Reading a nanobody interface: replacements against Imm1

The target is the immunity protein Imm1 from Actinopolyspora, possibly a single domain of it: MTTIDTATVLTVMFDQHRGSQYAYTPEETATLLDRVVTESTEGNRTTLVTVWDRPARSHHDEGEPQYPPAYLRVAVDPDTGWGAMTWIGTAEVLDTFNPHAPEDAPELVFACDGPDLLPASASLPQTDVRRALTEYTHTGTRPTTVQWQQGYLAL

The starting binder is a nanobody of 123 residues: DVQLVESGGGLVQPGGSLRLSCAASGFTFSDYVMGWFRQAPGKEREFIGGISRDGGRTYYAVSVKGRFTISRDNSKNTLYLQMNSLRPEDTAVYYCAATPYVLFNLAPFYPYWGQGTLVTVSS

Here is the predicted structure of the unmutated complex.
């Protein structure tokens, strides 16, 4: 099956300490995605995004936990217009790669304890992040509209 | 069914030491990255450290690095947390957790959690 035959669910966790938000329709999906790319990550928070055939649920959500095969971790800084993403699966962690990153591209940080520094080469214009996330909502697979490199933070 | 059961919590004086254990059952323990988290009253749950599937790599939050040591014994399905030089701000409920994901420092990546054990650091 090259296309998803049933409705997919976008799950977004804007704060790893709080429950998830869900989008079931194309209109809900567009609205929730816009929040992902325009809202600043502040404090000790990180944004997690997954597209799956069912809602993903952590221990902060109601019901039995439901863990998808992968997540995107999204960092955006709306003041500078840069973003970055990490693809997180059971076998791999991949960071976005910008082959044209200028020397002054930021090293974006996910709000986590310890060293969780993304290289400057992972930073993309926010428009590229939005495009990749839009692709992800349609395919449910790791975006192809951006390049990827080996991720830093894995055990 | 998956179970994680923490033990070893209690009251300890500042500067003291305590060792926590987490007994795992219902899954193949060696296939999982393990983590320790804590939650102080009125605060968010905090990642404190993690350990690779084979126990060869560890990672610690800045707040505990140098004072806490994580280890695991895959033959006994047990995770350990050695806590030294304890401070009053270490007072919290401590949780062990297990994940099949390779990213380890965020609570949402952990499908399995223990019930927690209370550690109180007070004179």
């Amino acid at each position: 099956m090259t296309t998803i035959d049933t409705a997919t669910v976008l799950t977004v966790m804007f704060d790893q300490h709080r429950g998830s938000q869900y989008a079931y329709t194309p209109e809900e999906t567009a609205t929730l995605l816009d929040r992902v790319v325009t809202e600043s990550t502040e404090g000790n928070r990180t944004t997690l995004v997954t597209v799956w055939d069912r809602p993903a649920r952590s221990h902060h959500d109601e019901g039995e936990p439901q863990y998808p095969p992968a997540y995107l971790r999204v960092a955006v800084d709306p003041d500078t217009g840069w973003g970055a993403m990490t693809w997180i699966g059971t076998a791999e962690v991949l960071d976005t790669f910008n082959p044209h990153a200028p020397e002054d591209a930021p090293e974006l940080v996910f709000a986590c304890d310890g060293p969780d520094l993304l290289p400057a080469s992972a930073s993309l214009p926010q428009t590229d992040v939005r495009r990749a996330l839009t692709e992800y909502t349609h395919t449910g697979t790791r975006p192809t509209t951006v390049q990827w490199q080996q991720g830093y933070l894995a055990l | 069914d998956v179970q994680l059961v923490e033990s070893g919590g209690g009251l300890v004086q500042p500067g003291g030491s305590l060792r926590l254990s987490c007994a795992a059952s219902g899954f193949t323990f060696s296939d999982y990255v393990m983590g320790w988290f804590r939650q102080a009253p009125g605060k968010e749950r905090e990642f404190i450290g993690g350990i690779s599937r084979d126990g060869g790599r560890t990672y610690y939050a800045v707040s505990v690095k140098g004072r806490f040591t994580i280890s695991r014994d895959n033959s006994k399905n047990t995770l350990y947390l050695q806590m030294n030089s304890l401070r009053p701000e270490d007072t919290a409920v401590y949780y062990c957790a297990a994940t099949p994901y390779v990213l380890f420092n965020l609570a949402p990546f952990y499908p399995y959690w223990g019930q927690g054990t209370l550690v109180t650091v007070s004179s």

Residues are numbered sequentially along each chain, not by an antibody scheme. The site on the target combines strand residues, including M13, L48, Y71, R73 and I88, with loops around Q16, H59, Y67, G89 and D116 and the chain's tail, L153 to L155. The nanobody reaches it mostly through its third binding loop, CDR3, from Y101 to P111, while CDR1 and CDR2 meet target L155.

All structures and binding outcomes here are computed, and none has been checked by experiment. Each mutant carries one or more replacements in the binder and is made from, and compared with, the best design so far.

How would you characterise the binding outcome of R57M? Binder R57, in CDR2, only grazes target L155.

Prediction: Binding is about unchanged. Methionine rests more fully against target L155, but this nonpolar contact seems to add little. The starting design stays.

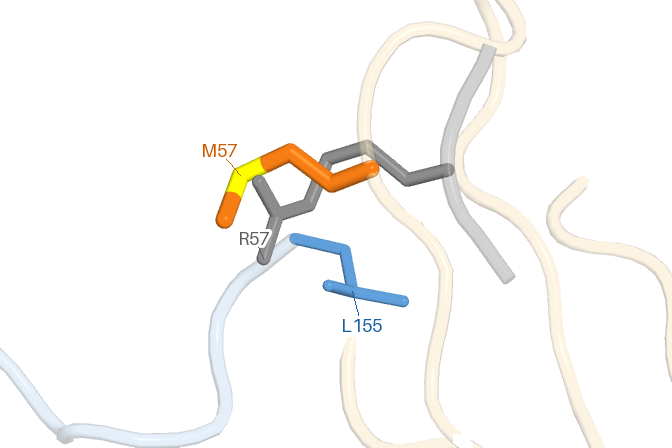
R57M beside target L155, with the old side chain gray, the new one orange and the target's residues blue. Each close-up shows one of several predicted models, with close polar atoms joined by dashes; only those that persist from model to model count as bonds in the text.

Suppose your budget covers only mutants that improve binding. Does R57V+N105H qualify? Binder R57 brushes target L155, and N105 in CDR3 lightly touches target R73, C112, D113, D116 and L153.

Prediction: It doesn't; binding is flat. V57 meets target L155, and H105 lies against target C112 and hydrogen-bonds to D116. Binder Y101 and L106 lose contacts, which may offset those gains.

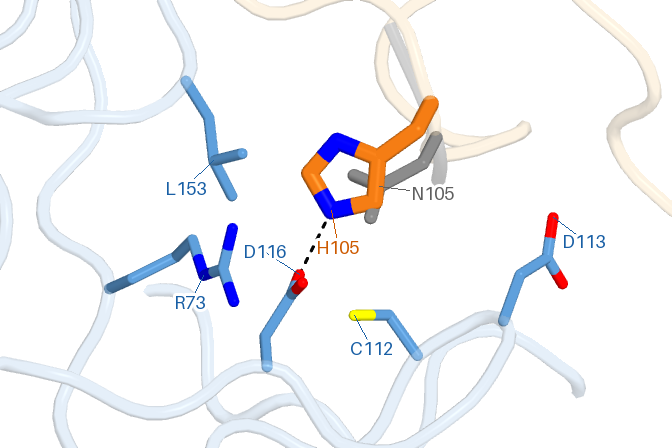
N105H among target R73, C112, D113, D116 and L153.

Is V102Y+P108Y an upgrade over the best design so far? Binder V102 contacts target E92 and V93 and shares a backbone hydrogen bond with L155. Binder P108 sits against target M13, Q16 and L48.

Prediction: No, it's a sideways move. The backbone bond at Y102 switches to target G89, and Y108 hydrogen-bonds to target Y71. Binder E44, Y101 and L106 lose contacts, so the larger rings may simply trade some interactions for others.

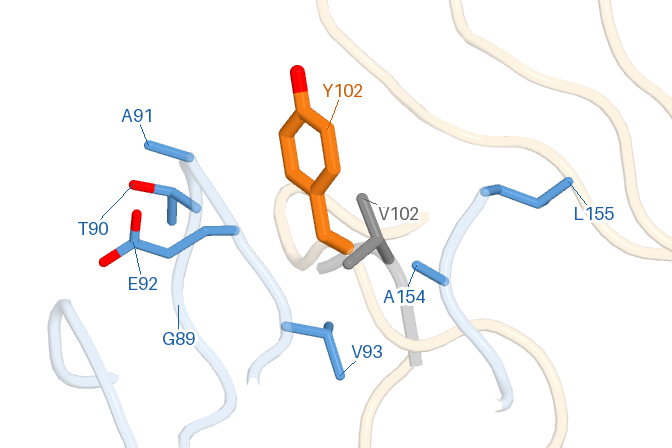
V102Y with target G89 to V93, A154 and L155.

Would swapping in R53E improve our binder? Binder R53, in CDR2, makes only slight contact with target T90 and L155.

Prediction: No, a setback. The mutant cannot be placed reliably on the target, so its contacts are unknown. One possibility is that reversing the charge is unfavorable near the target loop carrying acidic E92. R53 stays.

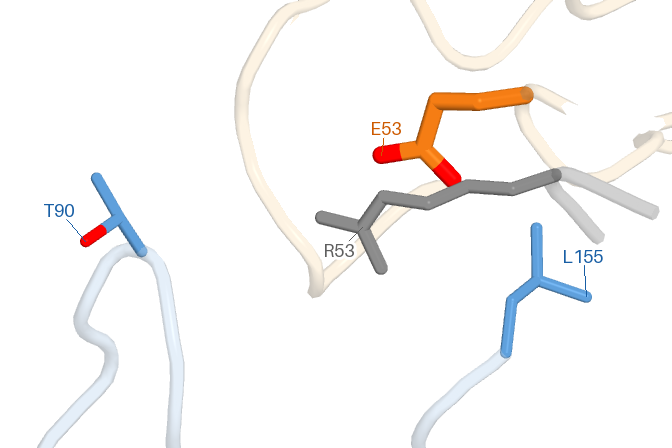
R53E with target T90 and L155.

What is the binding outcome of V102L? Binder V102, in CDR3, lies against target E92 and V93, with its backbone bonded to that of L155.

Prediction: Improved binding. L102 keeps that bond, adds a backbone hydrogen bond to target G89, and contacts T90, A91 and E92. Leucine may fit this loop while still holding the tail, a link that the mutant with tyrosine loses. V102L is carried forward.

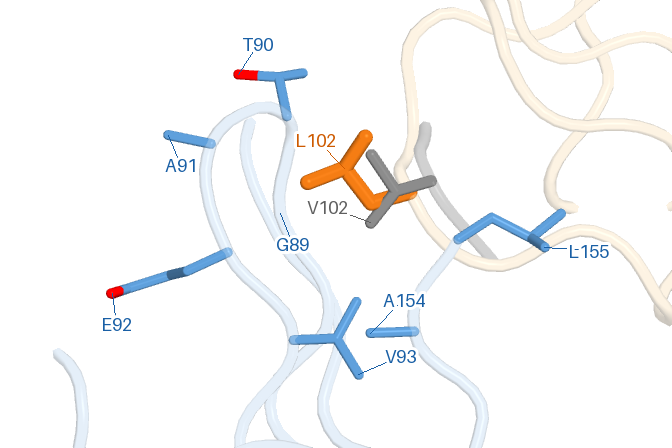
V102L with target G89 to V93, A154 and L155.

If only better binders are worth making, does R57A qualify? Binder R57 now skims target A154 and L155.

Prediction: It doesn't; binding stays level. Alanine still grazes target L155. Binder R45 gains a backbone hydrogen bond to target H17, and binder Y59 leaves target P115. With methionine, valine and alanine all tolerated, the side chain at 57 probably contributes little.

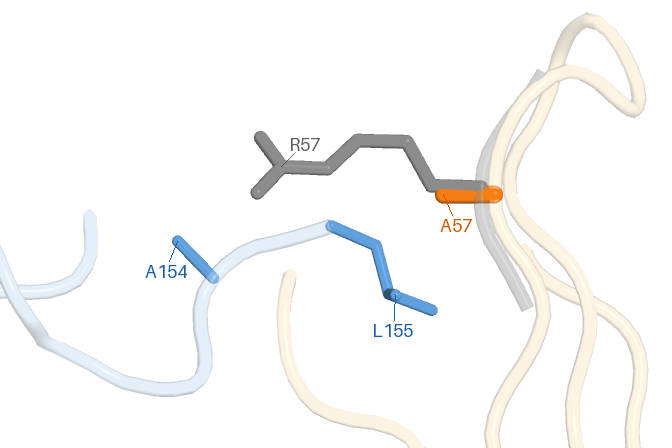
R57A beside target A154 and L155.

Is P111Q an upgrade for binding? Binder P111, late in CDR3, rests on target Y67.

Prediction: No, a sideways move. Glutamine rests on the same tyrosine, while binder Y59 loses its contact with target P115. The contact with target Y67 apparently does not require proline's rigid ring.

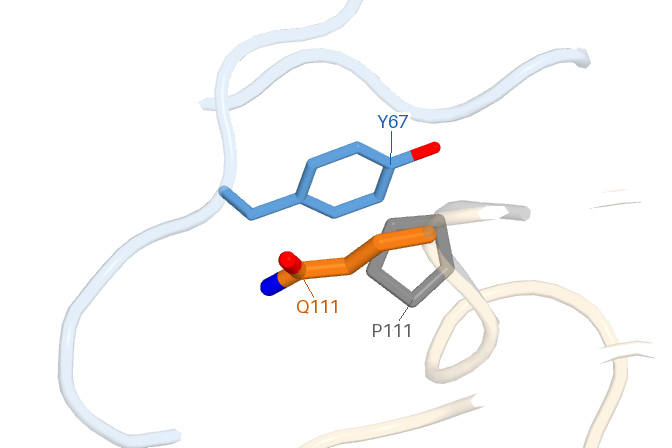
P111Q beside target Y67.

Would swapping the best design so far for L106I+A107E improve it? In CDR3, L106 contacts target Q16, T46 and L48, and A107 just reaches target H59.

Prediction: Yes, an improvement. I106 sits against target L48 and R73, and E107 hydrogen-bonds to target H59 and H60. Some contacts go, including the backbone bond from binder L102 to target L155. A carboxylate is a plausible partner for the histidines, but neither replacement is tested alone, so the credit belongs to the pair. Both are carried forward.

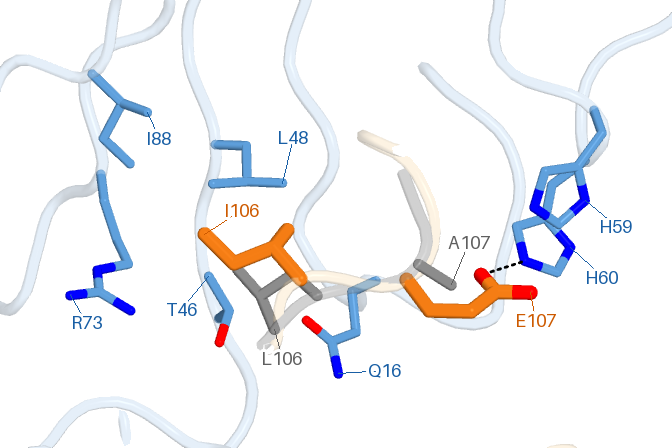
L106I+A107E among target Q16, T46, L48, H59, H60, R73 and I88.

How would you describe the effect of F104D on binding? Binder F104, in CDR3, leans on target L155.

Prediction: Binding is essentially unchanged. Aspartate gives up that contact for a hydrogen bond to target Y71 and a salt bridge with R73. These may only repay the lost nonpolar contact and the cost of stripping water from a charge. F104 stays.

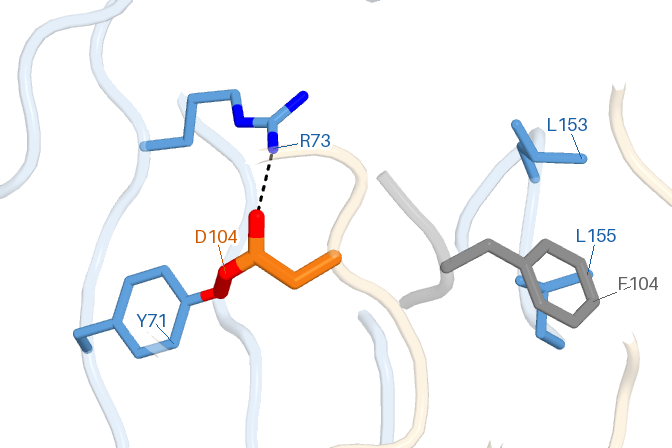
F104D with target Y71, R73, L153 and L155.

On a budget reserved for improvements, does Y59R+L103I qualify? Binder Y59, in CDR2, lightly touches target P115 and D116. Binder L103, in CDR3, contacts target I88 and L153.

Prediction: It doesn't; binding is flat. R59 forms a salt bridge with target D116, while I103 keeps target I88 but loses L153. A gain and a loss may cancel, or both may be minor.

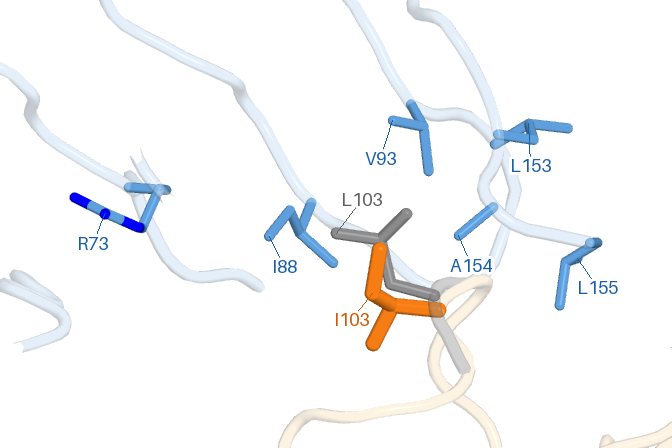
L103I with target R73, I88, V93 and L153 to L155.

Is Y101T an upgrade over the best design so far? Binder Y101, in CDR3, lies against target P68, Y71 and G89 and hydrogen-bonds to the P68 backbone.

Prediction: No, it's a downgrade. Threonine contacts only target Y67. Despite some new contacts elsewhere, the hydrogen bonds from binder L102 to target G89 and from binder N105 to target D116 also disappear. Threonine is probably too short to fill the ring's space or reach the same backbone. Y101 stays.

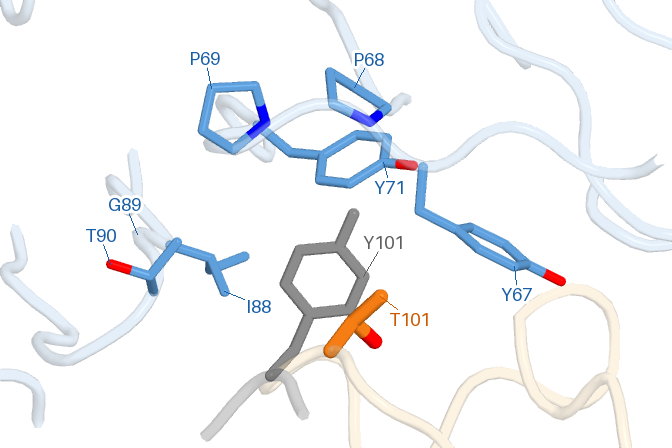
Y101T among target Y67, P68, P69, Y71 and I88 to T90.

Would switching to P108N+Y110H improve our binder? In CDR3, P108 contacts target M13 and Q16, and Y110 brushes target H59 and Y67.

Prediction: No, a setback. Yet N108 adds contacts with target L48 and S58 and a hydrogen bond to the Q16 backbone, and H110 makes a backbone hydrogen bond to target Y67. The contacts do not explain the result, though either original residue might help shape the loop.

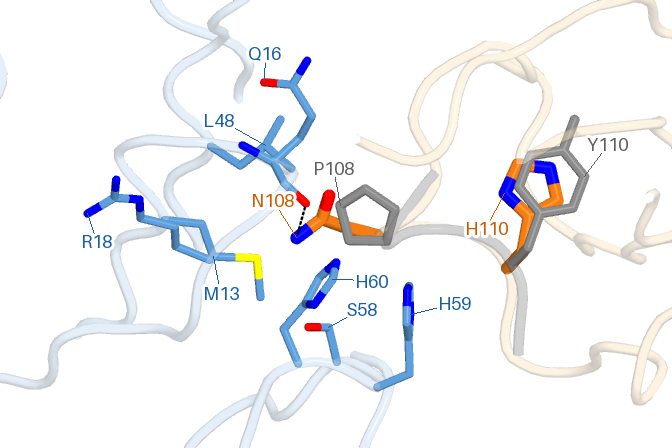
P108N+Y110H with target M13, Q16, R18, L48 and S58 to H60.

How would you characterise the binding outcome of I106W? Binder I106 sits against target L48 and R73.

Prediction: Impaired binding. Tryptophan spreads over target D15, Q16, T46 and L48 but leaves R73, and binder N105 loses its hydrogen bond to target D116. The bulky ring may shift a stretch of loop that fits better with a compact side chain. I106 stays.

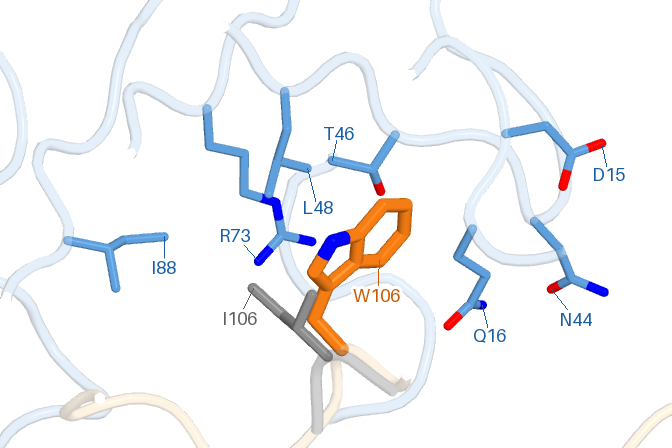
I106W among target D15, Q16, T46, L48 and R73.

If you can afford only mutants that bind better, does S52R+Y110W qualify? Binder S52, in CDR2, contacts target L155, and binder Y110 grazes target H59 and Y67.

Prediction: It doesn't; binding drops sharply. R52 still meets target L155, W110 skims target Y67, and binder I106 loses target R73. These modest changes hardly explain so large a fall. Crowding by either larger side chain is possible, and neither is kept.

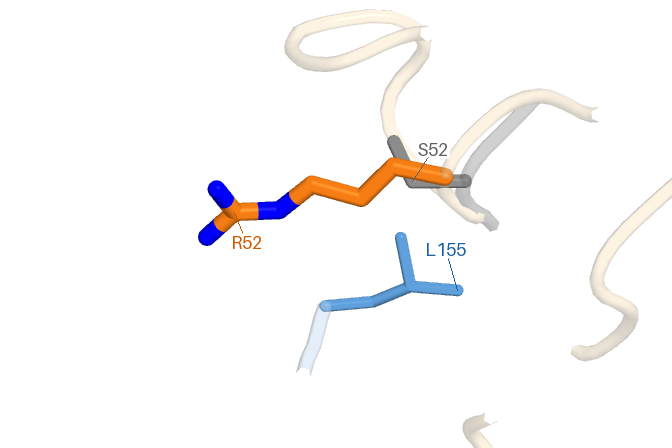
S52R beside target L155.

Is F109L an upgrade for binding? Binder F109, in CDR3, lies on the target's strands at L48, Y71 and I88.

Prediction: Yes, it's an upgrade. Leucine keeps target Y71 and I88 and lets go of L48, while binder E107 gains a backbone hydrogen bond to target Q16. A smaller hydrophobic side chain may let the loop settle more comfortably. The new bond is unlikely to be the whole reason, since it also appears with I106W. F109L is carried forward.

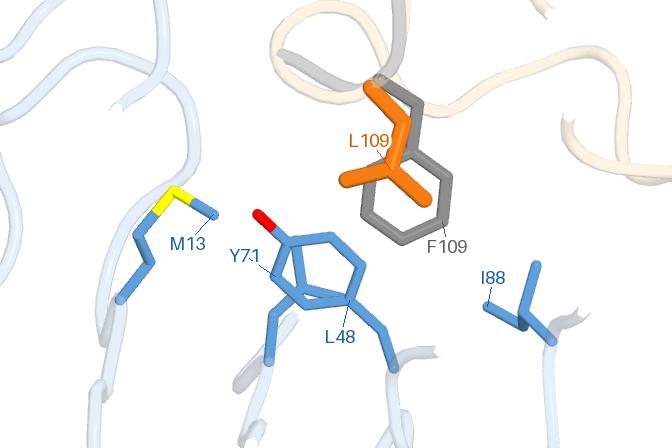
F109L with target M13, L48, Y71 and I88.

Would swapping the best design so far for Y101R+I106L improve it? Binder Y101 now contacts target Y67, P68, Y71, I88, G89 and T90 and bonds to the P68 backbone. Binder I106 touches target L48 and R73.

Prediction: No, a setback. R101 hydrogen-bonds to the target backbone at P68, P69 and G89 but leaves both tyrosines. L106 moves to target T46, and binder L102 loses its hold on target G89, T90 and E92. Lost aromatic contact would fit the Y101T result, although I106L may share the blame.

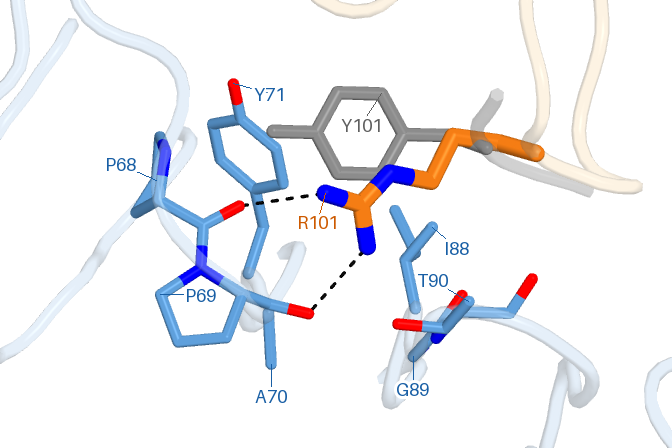
Y101R among target P68 to Y71 and I88 to T90.

What is the binding outcome of L103H? Binder L103 nestles against target I88, V93 and L153.

Prediction: Binding is about unchanged. Histidine retains only target I88, but binder L102 picks up target V93 and binder R57 meets target L155. These other residues may make up the difference.

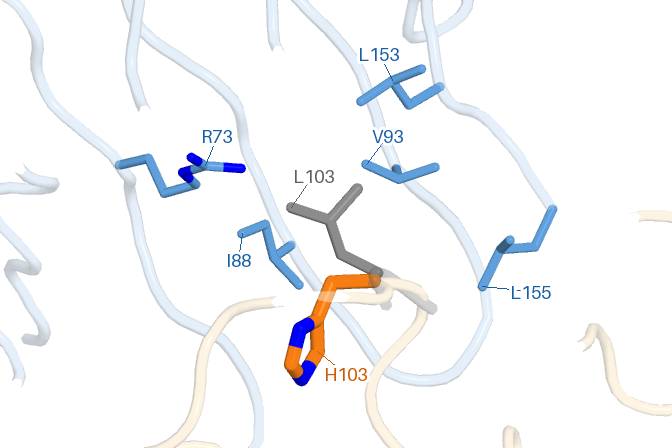
L103H with target R73, I88, V93, L153 and L155.

With funds only for improved binding, does L103Y qualify? Binder L103 again starts against target I88, V93 and L153.

Prediction: It doesn't; binding holds steady. Tyrosine keeps those contacts and adds a hydrogen bond to target R73, perhaps worth little more than the bonds to water it displaces. Position 103 appears tolerant, and leucine stays.

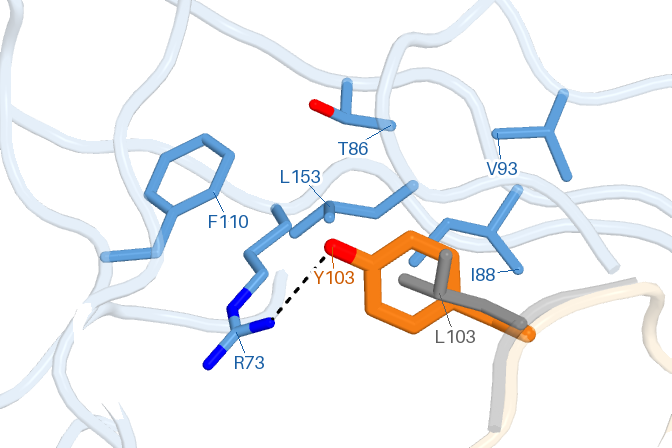
L103Y with target R73, T86, I88, V93, F110 and L153.

The best design overall is V102L+L106I+A107E+F109L, which has a confidently modelled interface and is predicted to bind far better than the start. Its sequence is: DVQLVESGGGLVQPGGSLRLSCAASGFTFSDYVMGWFRQAPGKEREFIGGISRDGGRTYYAVSVKGRFTISRDNSKNTLYLQMNSLRPEDTAVYYCAATPYLLFNIEPLYPYWGQGTLVTVSS

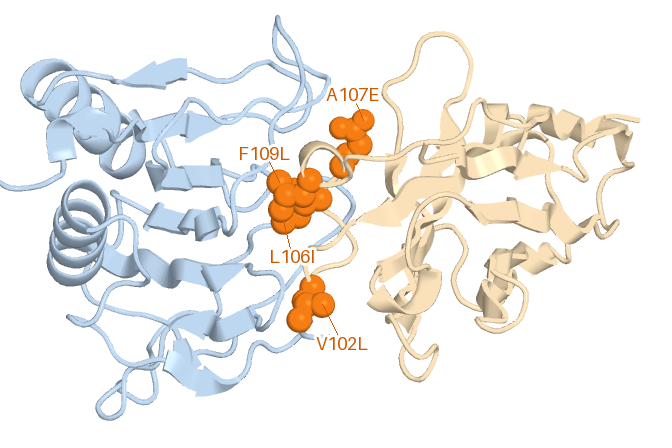
The whole final complex, with the target pale blue, the binder pale orange and the side chains that differ from the start shown as orange spheres.

Against this target, the predictions favor an interface carried by CDR3. They favor tyrosine at binder 101, lying against target Y67 and Y71 and bonding to the P68 backbone, and leucine at binder 102, along the target loop from G89 to E92. Over the target's strands, they favor medium-sized aliphatic side chains: leucine at binder 109 for target Y71 and I88, and isoleucine at binder 106 for target L48 and R73. That isoleucine comes paired with glutamate at binder 107, which faces target H59 and H60.

Binder positions 57, 59, 103, 104, 105 and 111 accept the replacements tried with no clear predicted gain, even when a hydrogen bond or salt bridge appears. The predictions argue against giving up the ring at 101, placing tryptophan at 106 or reversing the charge at 53. They also disfavor P108N+Y110H and especially S52R+Y110W, so keeping binder S52, P108 and Y110 is the cautious choice, although their separate roles are unresolved.